# Substitutions in a minibinder against a Pseudonocardia DUF222 protein

A lone histidine sits among the aliphatic side chains of a mostly helical site on the target, a DUF222 domain-containing protein from Pseudonocardia. The sequence used may represent one domain of that protein, and the binder is a 63-residue minibinder. All structures and outcomes here are computed by a predictive model and may differ from real binding.

Target sequence: MPTGRLAPAQRLLTEALDTLDHAAGPAAGDTEMLSVLTVCEGAARRLDLIAVHTVAALQRRGVFADRGYRNPIGAVADLLGCEWADARRRVLGAQQVCQRVGLDGTVLPPRLPATAAAFEDGRIGLRHVEVIGKVLGTD

Starting binder: MSEEIYEKIKKQIEELAKELEVKVSKEEFERILKAMIFIVGENLDKFEEEVAKNIIKEILEKL

A model of the two together, with the target as the first chain:
């Protein structure tokens, strides 16, 4: 049975973001404004986590190849209308911090398990994952 | 960045490299230090020292 959960999720997200935007209005005190900023960062990290998981799943299902893309970075850039660097960050992040599937269907841990745990908990963001990857030179 | 946090991160990298018996070039050390300062920022206490250590260990083990 298919679950059409995207439309309800999108409505709830819009309502939450509108509420957050109003909380940062002209009447908000400095403490409230700082809290809004912190909430925004946490939400952005959570959205990046979901996006990275979604990219990993699409790659695993062969969706990018089915749509005629040879390079998953190019696929993400075209599909989202984002710059190469932003697409690369998501694709490489997915490769580093998402669970993997072995040839026999076995779920394998992420390539960077400590980094993945910190990212999953929102203690680091996707840019931090990218910086760690660059230090390690996946080149 | 406070000098205290900088030196704390530097010491953590040095101690962990020694513990793991990993040779780190001056260039590699500087890159790791720069990355960890960016990641931790001004809030090492809030960031939890154990999380920082685990990330540094992971980097050093995979150099």
């Amino acid at each position: 049975m298919p679950t059409g959960r995207l439309a309800p999720a999108q409505r709830l997200l819009t309502e939450a973001l509108d509420t957050l935007d109003h909380a940062a209005g002209p009447a908000a005190g400095d403490t409230e404004m700082l809290s809004v900023l912190t909430v925004c960062e946490g939400a952005a990290r959570r959205l990046d986590l979901i996006a990275v998981h979604t990219v990993a799943a699409l790659q695993r299902r062969g969706v990018f190849a089915d749509r005629g893309y040879r390079n998953p970075i190019g696929a993400v850039a075209d599909l989202l209308g984002c710059e190469w660097a932003d697409a690369r960050r998501r694709v490489l992040g997915a490769q580093q911090v998402c669970q993997r599937v072995g040839l026999d269907g076995t779920v394998l841990p992420p390539r960077l398990p400590a980094t993945a745990a910190a990212f999953e908990d929102g203690r680091i963001g996707l840019r931090h994952v990218e910086v760690i990857g660059k230090v390690l030179g996946t080149d | 960045m406070s000098e205290e946090i900088y030196e704390k991160i530097k010491k953590q990298i040095e101690e962990l490299a020694k513990e793991l018996e990993v040779k780190v070039s001056k260039e590699e050390f500087e890159r790791i230090l720069k990355a960890m300062i960016f990641i931790v920022g001004e809030n090492l206490d809030k960031f939890e020292e154990e999380v920082a250590k685990n990330i540094i260990k992971e980097i050093l083990e995979k150099l």

On the binder's second helix, Phe38 lies against target His128 and Val131, and Ile39 against His128 and Ile132. Binder Arg31 rests on target Val135 and hydrogen bonds to the backbone of Lys134 and Val135. The third helix presents Phe47, Val51, Ile55, Glu58, Ile59 and Lys62. Each trial modifies the incumbent, the best design so far, and is compared with it. Substitutions always refer to the binder.

## Ile59Arg

Per the model, Ile59Arg probably impairs recognition of the target severely. Ile59, on the third helix, packs against target Ile132 and Leu136, whereas the arginine variant has no reliable docked arrangement. A long, charged side chain is likely a poor partner for these aliphatic residues.

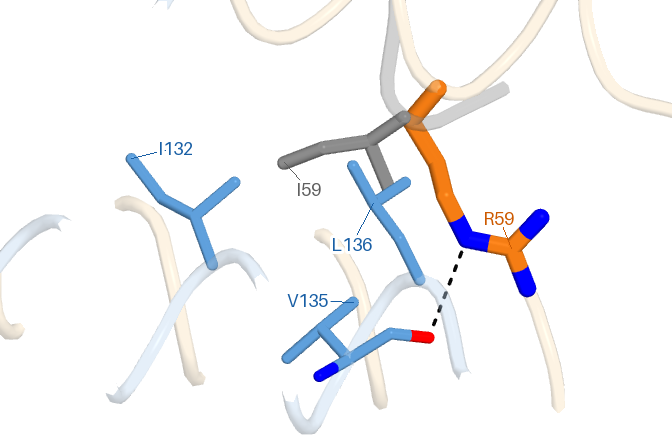
Ile59Arg is shown near target Ile132, Val135 and Leu136, with the old side chain gray, the new one orange and target residues blue. Each close-up shows one of several predicted models, with close polar atoms joined by dashes; some don't hold up in repeat predictions, and the text doesn't count them.

## Glu48Gln + Glu58Asn

The Glu48Gln + Glu58Asn variant is predicted to underperform the incumbent by a wide margin. Position 48 only grazes target Arg123 with either side chain. Glu58 lies against target Leu112, Pro113 and Ala114, and hydrogen bonds to the backbone of Ala114 and Thr115 and to the Thr115 side chain. The shorter, neutral Asn58 retains only the packing with Leu112 and Ala114. The missing hydrogen bonds are a plausible cause, although the trial does not separate the substitutions.

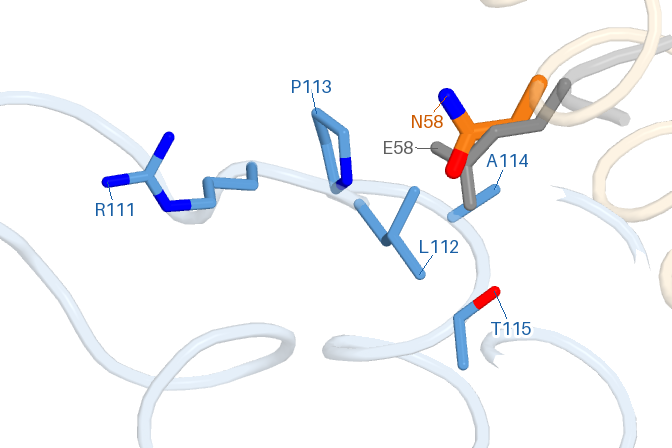
Glu58Asn is shown with target Arg111, Leu112, Pro113, Ala114 and Thr115.

## Glu30Asn + Arg31Ser + Lys62Asn

Bearing Glu30Asn + Arg31Ser + Lys62Asn, the binder is expected to bind more strongly, and it becomes the incumbent. Position 30, on the second helix, has no persistent target contact in either form. Ser31 stays against target Val135 but gives up the arginine's backbone hydrogen bonds. Near the binder's C-terminus, Asn62 keeps target Leu136 and loses Leu112. These losses do not explain the gain, and no single substitution can be credited.

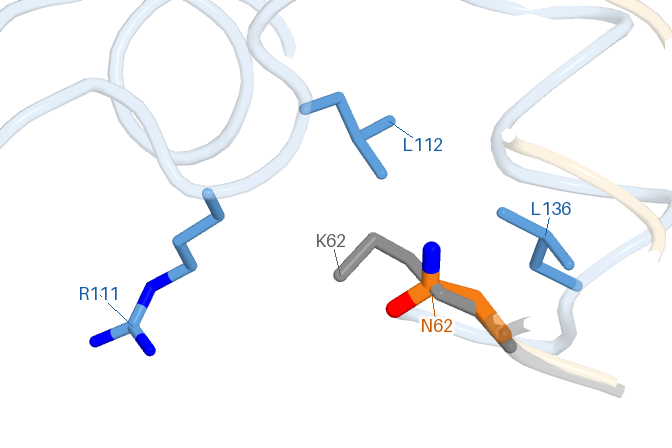
Lys62Asn is shown beside target Arg111, Leu112 and Leu136.

## Asn54Tyr

With Asn54Tyr applied, modelled binding is reduced. Both side chains at this third-helix position only brush target Ala114. The aromatic ring adds bulk without finding a surface to cover, but the contacts offer no clear reason for the decline.

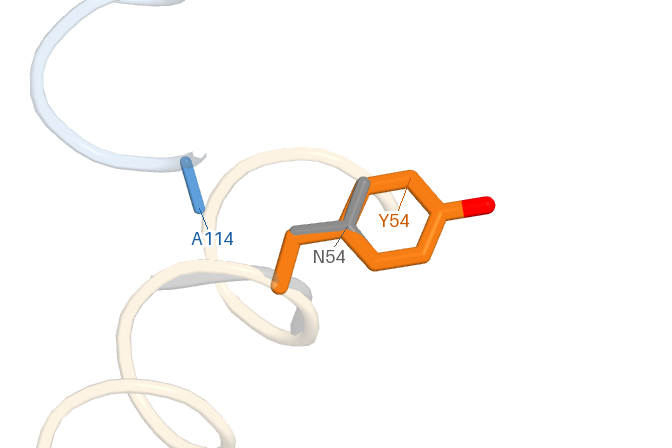
Asn54Tyr is shown next to target Ala114.

## Ile55Phe

The predicted affinity of the Ile55Phe variant comes out far behind the incumbent's. Ile55 packs against target Ile132, and phenylalanine extends that contact to Thr115, Ala118 and Ile124. Touching more residues is thus no guarantee of a better fit. The rigid ring may be too large for the space between them.

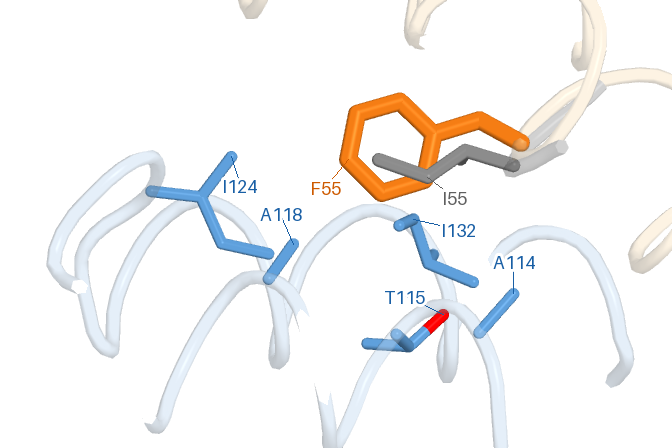
Ile55Phe is shown among target Ala114, Thr115, Ala118, Ile124 and Ile132.

## Ile55Val + Glu58Thr

Ile55Val + Glu58Thr is a large computed loss for binding. The model cannot place the variant on the target with confidence. Valine shortens the side chain facing target Ile132, and threonine lacks the reach and charge of the glutamate that bonds to Ala114 and Thr115. Either change could contribute.

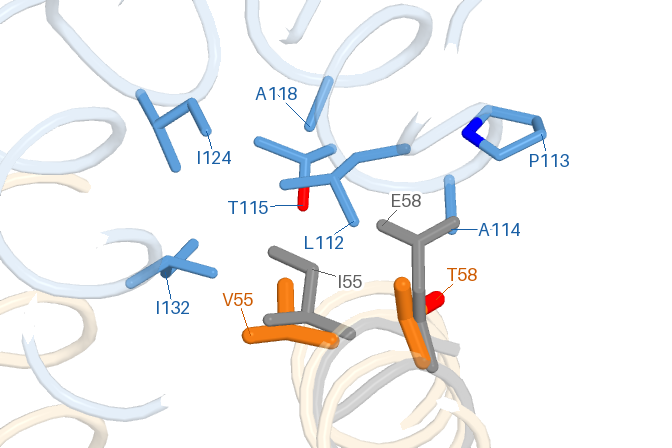
Ile55Val + Glu58Thr, overlaid on the earlier design's pose, is shown with target Leu112 to Thr115, Ala118, Ile124 and Ile132.

## Glu58Tyr

According to the model, Glu58Tyr probably weakens recognition greatly. The glutamate's packing and hydrogen bonds give way to an uncertain binding mode. Target Ala114 and Thr115 lie at the start of a helix, where exposed backbone amides and the helix dipole generally favor a carboxylate. A bulky, neutral phenol presumably cannot fill that role.

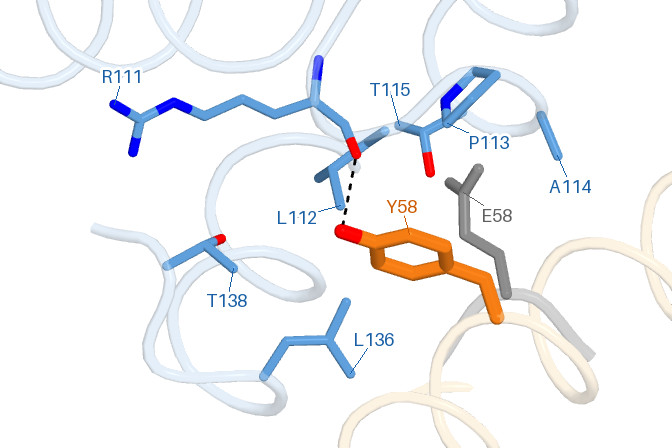
Glu58Tyr is shown with target Arg111 to Thr115, Leu136 and Thr138.

## Ile32Leu + Glu58Ser

In the prediction, binding by the Ile32Leu + Glu58Ser variant falls well short of the incumbent's. Position 32, on the second helix, remains in marginal contact with target Val135. Ser58 only skims Ala114 and makes none of the glutamate's hydrogen bonds. The contacts point to position 58, though an effect of Leu32 is not excluded.

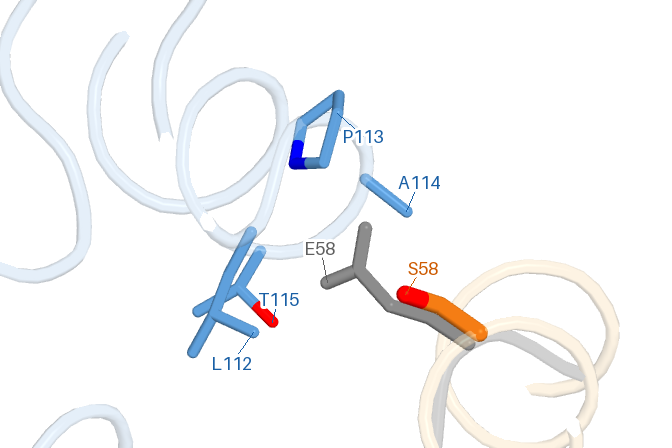
Glu58Ser is shown facing target Leu112, Pro113, Ala114 and Thr115.

## Phe47Glu

Carrying Phe47Glu, the binder is predicted to bind the target more strongly, and the substitution is retained. Phe47, early in the third helix, rests on target Ile124. Glu47 instead forms a salt bridge with the adjacent Arg123. This loop of the target appears to reward charge complementarity more than the aromatic contact it replaces.

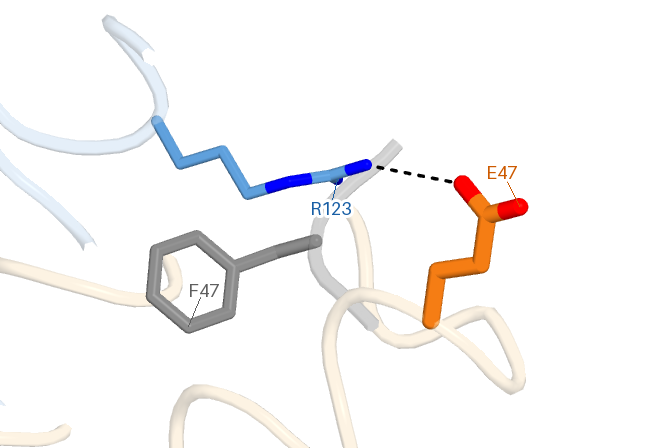
Phe47Glu is shown with target Arg123, the old binder being overlaid on the new pose.

## Glu48Met + Ile55Leu

With Glu48Met + Ile55Leu applied, computed binding is enhanced, and both substitutions pass into the incumbent. Before the change, Glu48 forms a salt bridge with target Arg123, and Ile55 packs against Ile124 and Ile132. Met48 only brushes Arg123 and Ile124, while Leu55 keeps Ile132 and trades Ile124 for Thr115. Binder Val51 also gains packing against Arg123.

Leucine has the volume of isoleucine but branches farther from the backbone, which may seat the helix better. Its contribution cannot be separated from that of Met48.

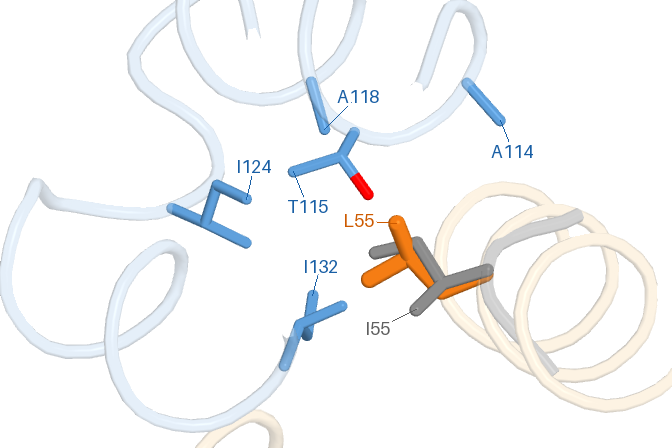
Ile55Leu is shown among target Ala114, Thr115, Ala118, Ile124 and Ile132.

## Glu58Met

Set against the incumbent, the modelled affinity of the Glu58Met variant comes out far behind. Methionine has a similar reach and still packs against target Leu112, Ala114 and Thr115, but the hydrogen bonds and the Pro113 contact disappear. Length and packing alone seem insufficient here, which implicates the carboxylate.

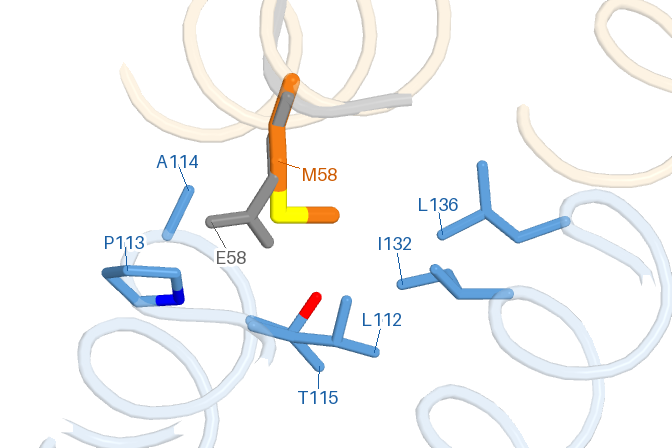
Glu58Met is shown with target Leu112 to Thr115, Ile132 and Leu136.

## Glu58Ile

Glu58Ile is predicted to be a major loss for binding. No dependable docked structure emerges. The branched hydrocarbon cannot accept hydrogen bonds from target Ala114 and Thr115, and would probably leave their polar groups without a partner.

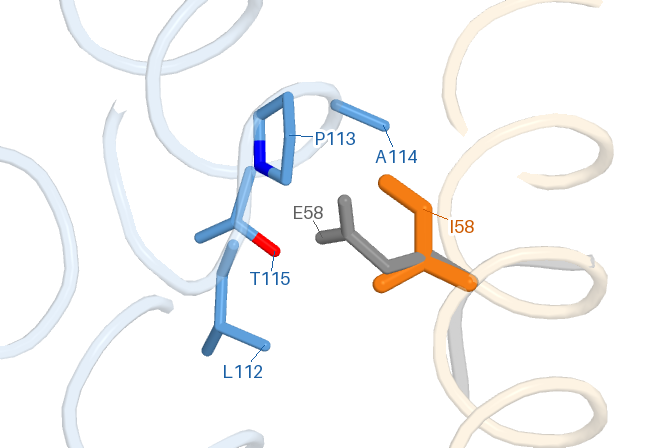
Glu58Ile, overlaid on the earlier design's pose, is shown with target Leu112, Pro113, Ala114 and Thr115.

## Met48Pro

The model indicates that Met48Pro probably impairs recognition sharply. The light contact of Met48 with target Arg123 and Ile124 vanishes. Binder Glu42 gains hydrogen bonds to target His128 and, through backbone, to target Arg45, but these do not compensate. Since methionine contributes so little contact, the likelier cause is structural: proline lacks an amide hydrogen and may distort the third helix.

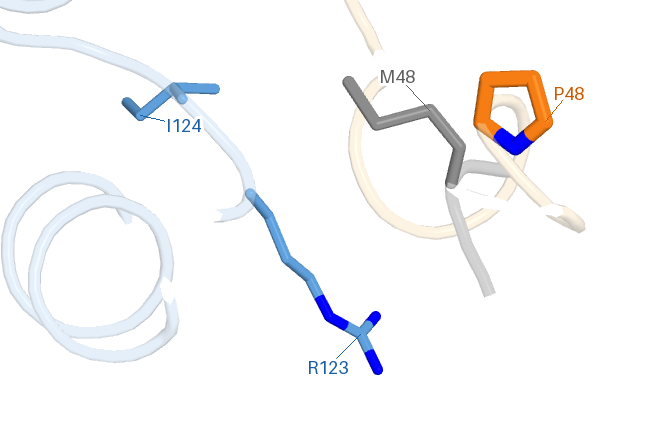
Met48Pro is shown near target Arg123 and Ile124.

## Ser31Thr + Ala35Asp

The Ser31Thr + Ala35Asp variant is expected to underperform the incumbent in binding. Thr31 rests on target Val135 as serine does. Ala35, on the second helix, lightly touches Val131 and Val135, whereas Asp35 packs against Val131. Binder Ile39 also gains Val131, but Ile59 loses target Leu136. Placing a carboxylate against a nonpolar surface may be costly, although the two substitutions are not tested apart.

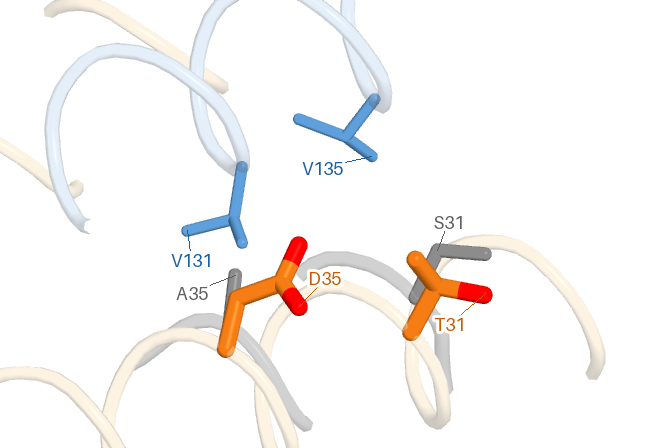
Ser31Thr + Ala35Asp is shown opposite target Val131 and Val135.

## Glu58Ser

Bearing Glu58Ser alone, the binder is modelled to bind much less strongly. Serine again only skims target Ala114, and binder Phe38 loses its contact with target Arg127. This substitution therefore suffices for a large predicted loss without Ile32Leu. The hydroxyl probably sits too close to the binder's backbone to take over the glutamate's hydrogen bonds.

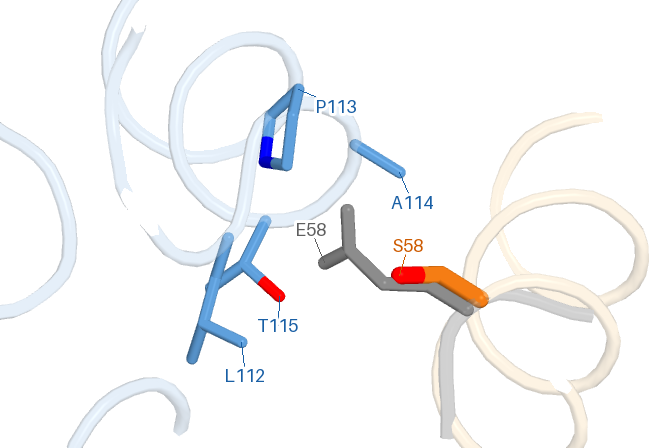
Glu58Ser is shown alongside target Leu112, Pro113, Ala114 and Thr115.

## Ser31Val + Glu58Ala

With Ser31Val + Glu58Ala applied, predicted binding is greatly reduced. Val31 maintains the contact with target Val135, but Ala58 makes no hydrogen bonds and hardly reaches Ala114. Binder Leu55 gains Ala114, while Ile59 loses Ile132 and Asn62 loses Leu136, suggesting a shift of the third helix. Removal of the carboxylate is the likelier cause, given the single substitutions at position 58.

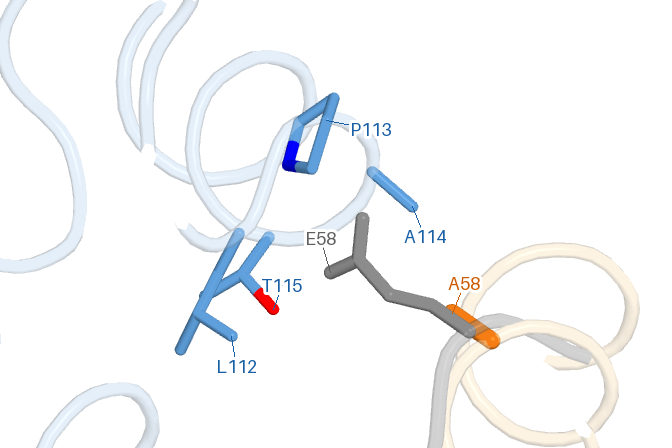
Glu58Ala is shown with target Leu112, Pro113, Ala114 and Thr115.

## Phe38Tyr

The computed affinity of the Phe38Tyr variant comes out about even with that of the incumbent, which stays in place. Phe38 packs against target Arg127, His128 and Val131, and tyrosine keeps His128 and Val131. The shared aromatic ring probably supplies the useful contact, with no evident benefit from the hydroxyl.

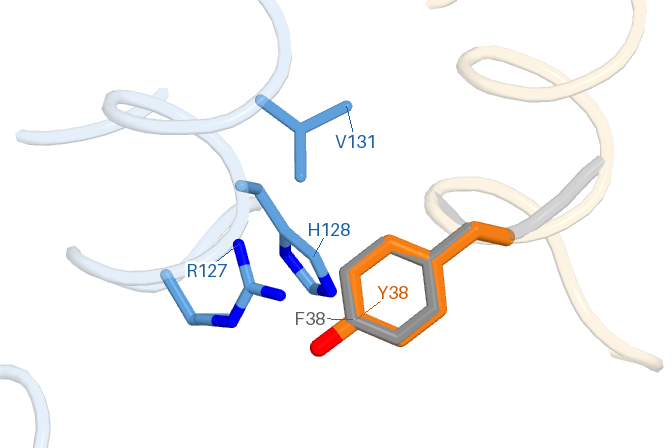
Phe38Tyr is shown against target Arg127, His128 and Val131.

## Final design

The best design carries Glu30Asn + Arg31Ser + Phe47Glu + Glu48Met + Ile55Leu + Lys62Asn. Its predicted binding is far better than that of the starting binder, and its interface is modelled with confidence. In this structure, the salt bridge to target Arg123 comes from Asp45 in a binder loop, rather than from Glu47.

Final binder: MSEEIYEKIKKQIEELAKELEVKVSKEEFNSILKAMIFIVGENLDKEMEEVAKNLIKEILENL

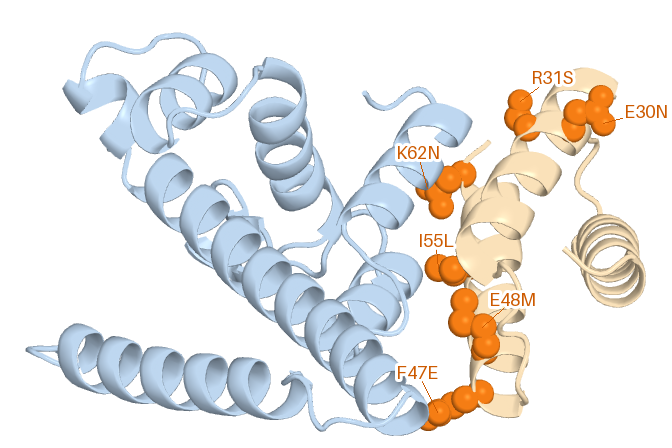
The final complex is shown with the target pale blue, the binder pale orange and side chains that differ from the start as orange spheres.

## What the predictions favor

The clearest preference is for glutamate at binder position 58, hydrogen bonded to the start of the target helix at Ala114 and Thr115. Every variant that replaces it fares far worse, whether the new side chain is small, polar, aliphatic or aromatic.

Beside this anchor, the predictions favor medium-sized aliphatic side chains: Leu55 against target Thr115 and Ile132, and Ile59 against Ile132 and Leu136. Position 38 accepts phenylalanine or tyrosine against His128 and Val131, supported by Ile39, which is never varied. Acidic residues near target Arg123 appear useful, including glutamate at position 47, although the particular salt bridge changes between designs. The smaller Ser31 and Asn62 suffice against target Val135 and Leu136.

The predictions argue against arginine at position 59, phenylalanine at 55, tyrosine at 54 and proline at 48. Aspartate at position 35, facing the target's valines, is also suspect, though it is tested only together with Ser31Thr.